Redesigning a minibinder on the surface of an acyl carrier protein

One serine marks this site: the residue where acyl carrier proteins carry their phosphopantetheine arm. The target here was an acyl carrier protein from Eubacteriales, and the binder was a three-helix minibinder of 68 residues. All structures and outcomes below were computed, not measured in a laboratory.

Target sequence: MIDKLRKIISENIFVEMENLEKLSSNDKLTNIGLDSINLIYIIGEIEEQFGFNFIDEELFLENFETLEKISDLINKRKNVNIDDSRIKK
Starting binder sequence: PPESRREVRRRQARGAARLLNRLAARLPRPGEPLDSPETQRAVNRRLRELFGATPEEIRRLRRAIAAA

Backbone model:
Amino acid sequence: MIDKLRKIISENIFVEMENLEKLSSNDKLTNIGLDSINLIYIIGEIEEQFGFNFIDEELFLENFETLEKISDLINKRKNVNIDDSRIKK
Amino acid sequence: PPESRREVRRRQARGAARLLNRLAARLPRPGEPLDSPETQRAVNRRLRELFGATPEEIRRLRRAIAAA
Repeated sequence: MIDKLRKIISENIFVEMENLEKLSSNDKLTNIGLDSINLIYIIGEIEEQFGFNFIDEELFLENFETLEKISDLINKRKNVNIDDSRIKK
Repeated sequence: PPESRREVRRRQARGAARLLNRLAARLPRPGEPLDSPETQRAVNRRLRELFGATPEEIRRLRRAIAAA
């Protein structure tokens, strides 16, 4: 998960993959130049690649501050999507 | 080969537009065009609330979407 997130970020922000690989999963993404607009671009790419939409309660800057927080959100949504698919049908 | 800068800008603009449309759709005025002044102002407020986006960042985002 984390390596996939690094790749998505590298495709949407002008940052060297080496700097992303050095970034701890707990380090703030602002350390590599993430701003609110870059975050919007990254959210859109994640939703497209993983096939789900974040809900408004998840769409806060604090939830996307680190790779670990983003990974946790994606894993939560993947588990919810699986369970919701069974429940909704 | 890596994506050109034009391809990246178009992909980013489409993704951003989809997110802004979802934010607009959750406003109390469903079906209103995204480009209405009231809807755009409300979406900008949501961007500030959700992401802490500055007015300048919002202007750049809107310009990038319009250019795509």

The serine is the target's S36. Around it lay a greasy patch (I37, L39, I40, Y41, I43, L59, F60) and a set of acids (E11, E45, E47, E48, D56). In the starting model, the binder's helix 1 set arginines against the acids, while L50 and F51 at the end of helix 2 met the greasy patch and helix 3 lay over I37 and Y41. Each variant was built on the incumbent, the best design so far.

1. The first variant carried E57->Q and A64->P, both in the binder's helix 3. E57 had rested on the target's I37 with its charge uncomfortably near D35, and A64 only grazed Y41. As a variant of the incumbent, this pair was predicted to be a far weaker binder of the target, so the incumbent stayed. No reliable placement emerged from which to read new contacts. Proline fits poorly within a helix, which may have contributed.

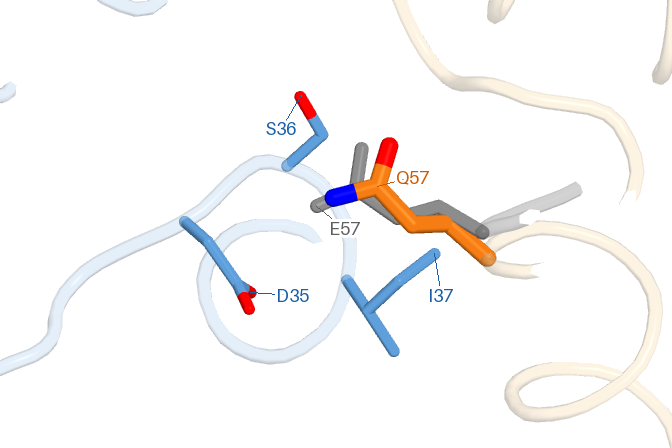
Close-up of E57->Q, with the old side chain in gray, the new one in orange and the target's D35, S36 and I37 in blue. In every panel, a dashed line is a polar contact in that particular model; the text follows the consensus of the predictions, so the two can differ.

2. Next came A16->S in helix 1 and F51->K in helix 2. A16 had sat against the target's Y41. F51 had nestled among L39, I40, I43 and L59, while its backbone hydrogen-bonded to S36. With both substitutions in place, the binder appeared to underperform the incumbent by a wide margin in the prediction, and was dropped. The modelled complex was too uncertain to show contacts. A charged lysine probably suited that greasy pocket badly.

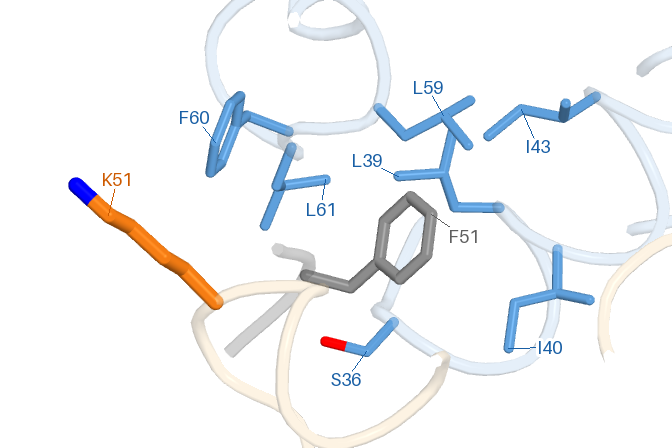
Close-up of F51->K beside the target's S36, L39, I40, I43, L59, F60 and L61.

3. This variant combined R18->L and L23->I in helix 1 with F51->I in helix 2 and A53->D in the loop after it. R18 had paired with the target's E48, L23 had skimmed D56, F51 had filled the greasy patch and A53 had lain near S36. Together the four probably impaired binding, and the predicted loss was large; the incumbent was kept. The new side chains could not be placed with confidence. Losing the positive charge opposite E48 is one plausible cause among several.

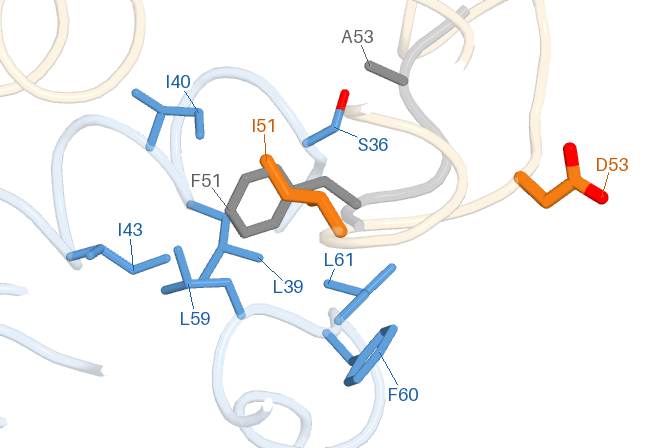
Close-up of F51->I and A53->D beside the target's S36, L39, I40, I43, L59, F60 and L61.

4. Here F51->I was paired with R26->I. R26, near the end of helix 1, had lain against the target's D56 and formed a salt bridge with it; F51 had its usual greasy neighbors. As a variant of the incumbent, this was a much weaker binder by prediction, and it was set aside. Again no dependable pose resulted. Isoleucine cannot replace the charge pairing with D56, though the two substitutions were not separated.

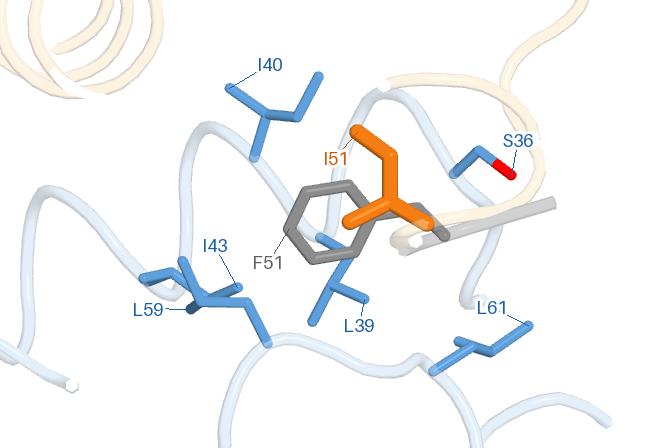
Close-up of F51->I beside the target's S36, L39, I40, I43, L59 and L61.

5. Both substitutions fell in helix 1: R11->D and R26->Y. R11 had formed a salt bridge with the target's E45, and its side chain had also hydrogen-bonded to N12 and to the backbone of E11. R26 had paired with D56. With these changes, the binder appeared to fall far behind the incumbent in the prediction, and the incumbent held. The model gave no trustworthy contacts. An aspartate among the target's acids would be expected to repel them.

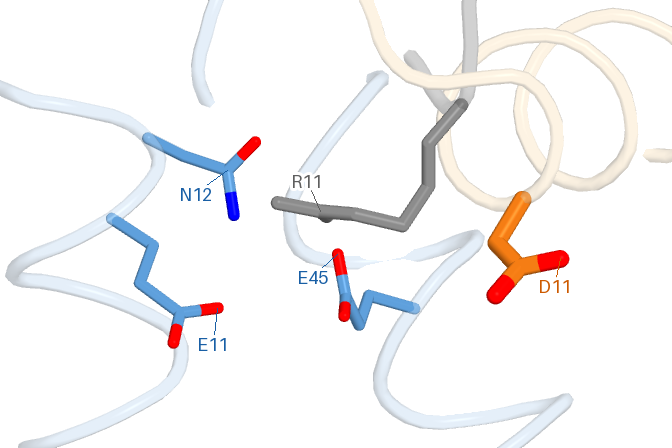
Close-up of R11->D beside the target's E11, N12 and E45.

6. Four substitutions came together: R46->I and L47->F in helix 2, L61->D and A64->V in helix 3. R46 had paired with the target's D56, L47 had brushed I40, L61 had rested on I37 and Y41, and A64 had hardly reached Y41. The set probably impaired binding, with a large predicted drop, and was not carried forward. Its pose was unreliable. Placing a charged aspartate where leucine had met greasy residues is a likely contributor.

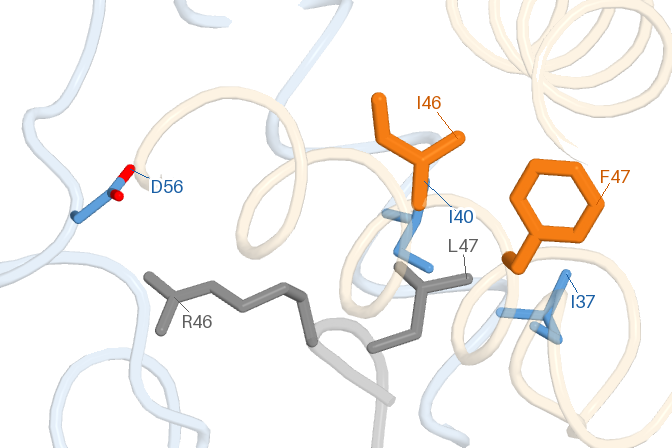
Close-up of R46->I and L47->F, with the variant laid onto the earlier design's pose, beside the target's I37, I40 and D56.

7. This variant changed two helix 1 arginines, R11->A and R22->E. R11 had held E45 and its neighbors; R22 had paired with the target's E47 and leaned on N53. As a variant of the incumbent, it was predicted to bind the target far more weakly, and the incumbent remained. Contacts could not be read from the uncertain model. Glutamate facing E47 would turn attraction into repulsion, while alanine offers no charge for E45.

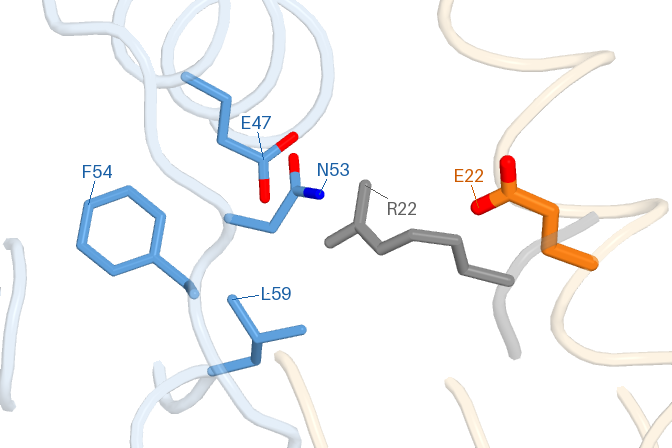
Close-up of R22->E beside the target's E47, N53, F54 and L59.

8. R26->K and E57->Y were tried together. R26 had its salt bridge with the target's D56, and E57 still touched I37 close to D35. With the pair in place, the binder appeared to underperform the incumbent badly in the prediction, and it was discarded. The binder had no settled position. Lysine keeps the positive charge, so lost charge is not an obvious explanation; the bulk of tyrosine at 57 may have been hard to fit.

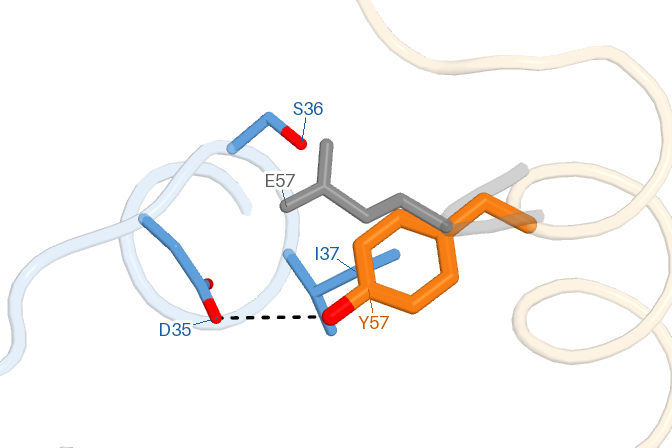
Close-up of E57->Y beside the target's D35, S36 and I37.

9. Two neighbors in helix 2 changed: L50->I and F51->L. L50 had rested on the target's L59 and F60, with a backbone-to-backbone hydrogen bond to L61; F51 had its greasy contacts and its backbone bond to S36. The pair probably impaired binding, by a plain predicted margin, so the incumbent stayed. This time the contacts were legible: I50 kept L59 and F60 but lost the bond to L61, while L51 met only I40 and F60. The lost backbone bond at 50 may have mattered, but the pair was not split.

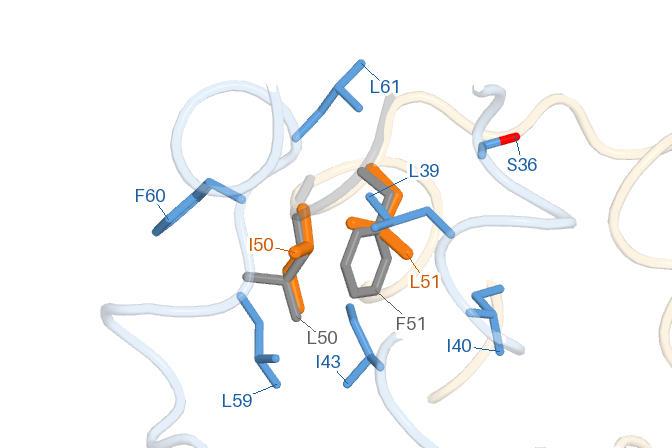
Close-up of L50->I and F51->L beside the target's S36, L39, I40, I43, L59, F60 and L61.

10. Helix 1 received R11->Y and L23->K. R11 had its salt bridge with the target's E45 and its bonds around E11 and N12; L23 had come only loosely near D56. As a variant of the incumbent, this was a far weaker predicted binder of the target and was rejected. No firm set of contacts came out. Tyrosine has no positive charge to offer E45, which may be part of the reason.

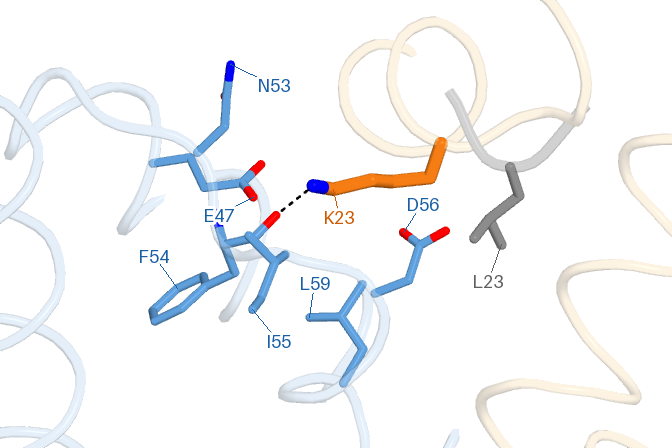
Close-up of L23->K beside the target's E47, N53, F54, I55, D56 and L59.

11. The changes were P1->S, at the chain's start and away from the target, and A53->M, in the loop after helix 2. A53 had lain near S36 with little contact. With both in place, the binder appeared to outbind the incumbent in the prediction, and it became the new incumbent. S1 still touched nothing, while M53 covered S36 and I40. A longer, greasy side chain reaching I40 is the likely reason.

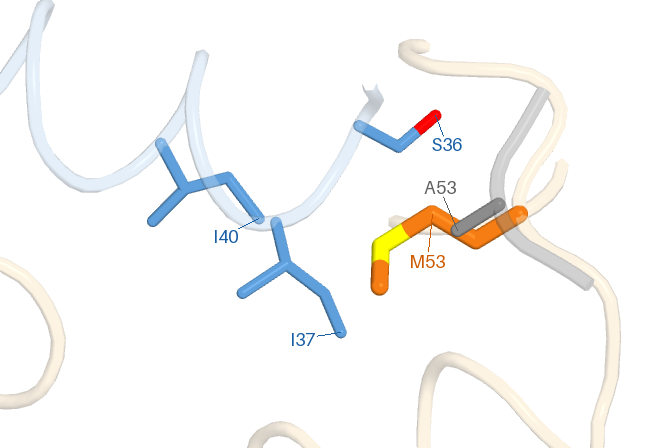
Close-up of A53->M beside the target's S36, I37 and I40.

12. A16->Y and R26->Y followed, both in helix 1. A16 had sat against the target's Y41, and R26 had paired with D56. The two probably impaired binding, with a large predicted loss, leaving variant 11 as the incumbent. The modelled pose was not credible enough to interpret. Tyrosine is much bulkier than alanine and may not have fitted at 16, while at 26 it removed a positive charge.

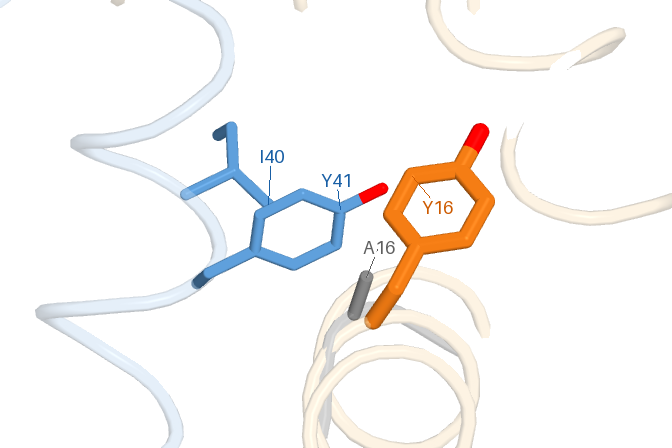
Close-up of A16->Y beside the target's I40 and Y41.

13. L23->F in helix 1 was joined by P28->R in the following loop. L23 had made only marginal contact near the target's D56, and P28 had made none. As a variant of the incumbent, this was a stronger predicted binder of the target, and it took over as the incumbent. F23 now rested on L59, while R28 remained free of the target. The larger aromatic side chain probably helped by adding greasy contact.

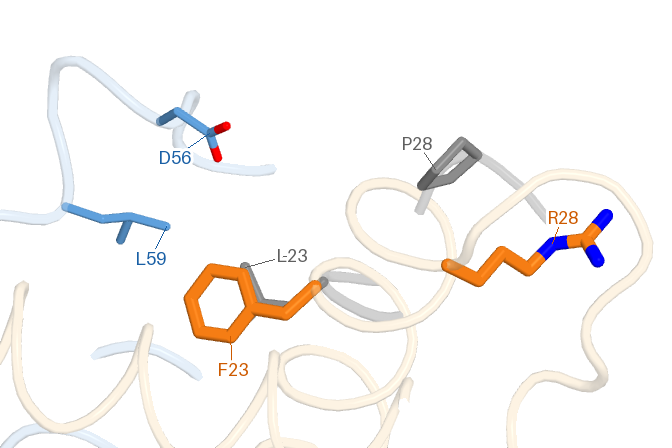
Close-up of L23->F and P28->R beside the target's D56 and L59.

14. Four substitutions were made: R5->P in helix 1, and E38->R, R48->H and F51->L in helix 2. The first three positions had no steady contact with the target; F51 had touched L39, I40 and I43, with its backbone bonded to S36. With the set in place, the binder appeared to outbind the incumbent in the prediction, and it was carried forward. Yet L51 kept only I40, and the other three still touched nothing. The contacts do not explain the gain.

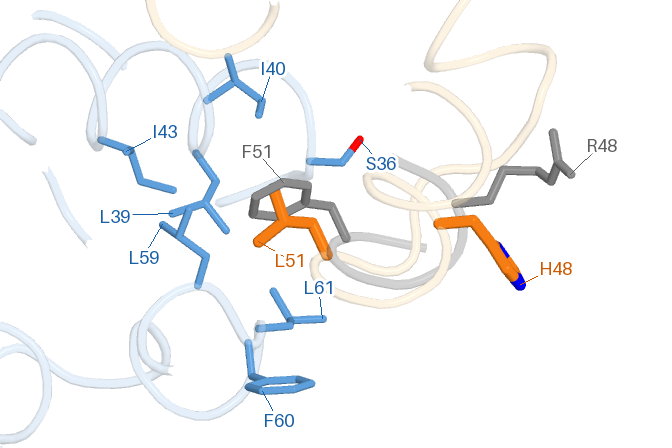
Close-up of F51->L and R48->H beside the target's S36, L39, I40, I43, L59, F60 and L61.

15. A17->S in helix 1 and N44->D in helix 2 both lay at positions without steady target contact. The pair probably made no difference to predicted binding, and the incumbent was kept. Neither new side chain gained a contact, which fits the result.

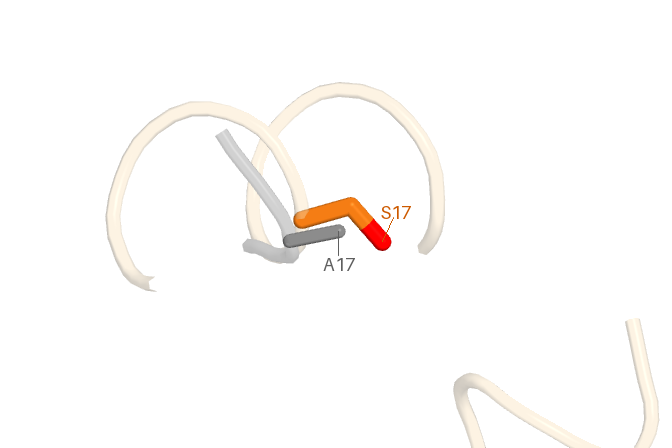
Close-up of A17->S, with no target residue close enough to be drawn.

16. The last variant held S1->P, which restored the starting residue at a position off the interface, and Q12->R in helix 1. Q12 had hydrogen-bonded to the target's N12 and rested on Y41. As a variant of the incumbent, it was predicted to be a far weaker binder of the target, and the incumbent stood. R12 nevertheless kept both contacts, so the contacts do not account for the drop.

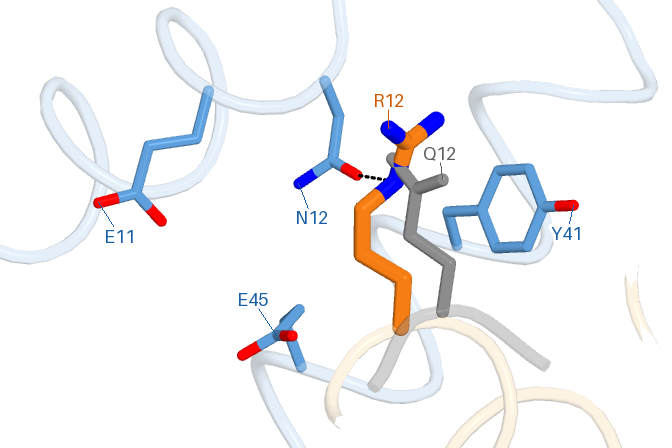
Close-up of Q12->R beside the target's E11, N12, Y41 and E45.

The best design was therefore variant 14, predicted to bind far better than the starting design.

Final binder sequence: SPESPREVRRRQARGAARLLNRFAARLRRPGEPLDSPRTQRAVNRRLHELLGMTPEEIRRLRRAIAAA

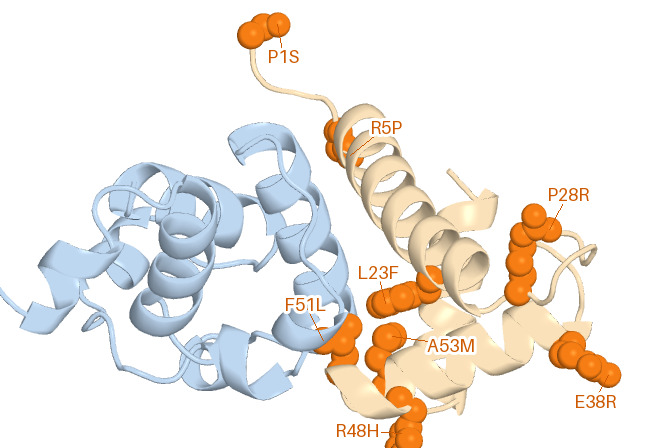
The whole final complex, with the target in pale blue, the binder in pale orange and the side chains that differ from the start as orange spheres.

What this target wants from a binder, as far as the predictions show, is positive charge along one edge and well-shaped greasy contact in the middle. They favor arginine at binder positions 11, 18, 22, 26 and 46, facing the target's E45, E48, E47 and, for the last two, D56. Every replacement tried there came with a large predicted loss, though always alongside another substitution. Acidic side chains look especially unwise at 11 and 22, and even lysine at 26 appeared in a failing pair.

For the greasy patch, the predictions favor phenylalanine at 23, against L59, and methionine at 53, against S36 and I40. Leucine at 50 and 61 is best kept. Position 51 is less settled: leucine appeared in one weaker variant and one stronger one, while isoleucine and lysine appeared only in failing combinations. A charge there or at 61 is best avoided.

Position 16, against Y41, is best left as alanine, since both serine and tyrosine came with large losses. Glutamine at 12 and glutamate at 57 are also safer kept, although the reasons are unclear. Away from the interface, changes at 17 and 44 looked neutral, and any contribution from those at 1, 5, 28, 38 and 48 remains unresolved.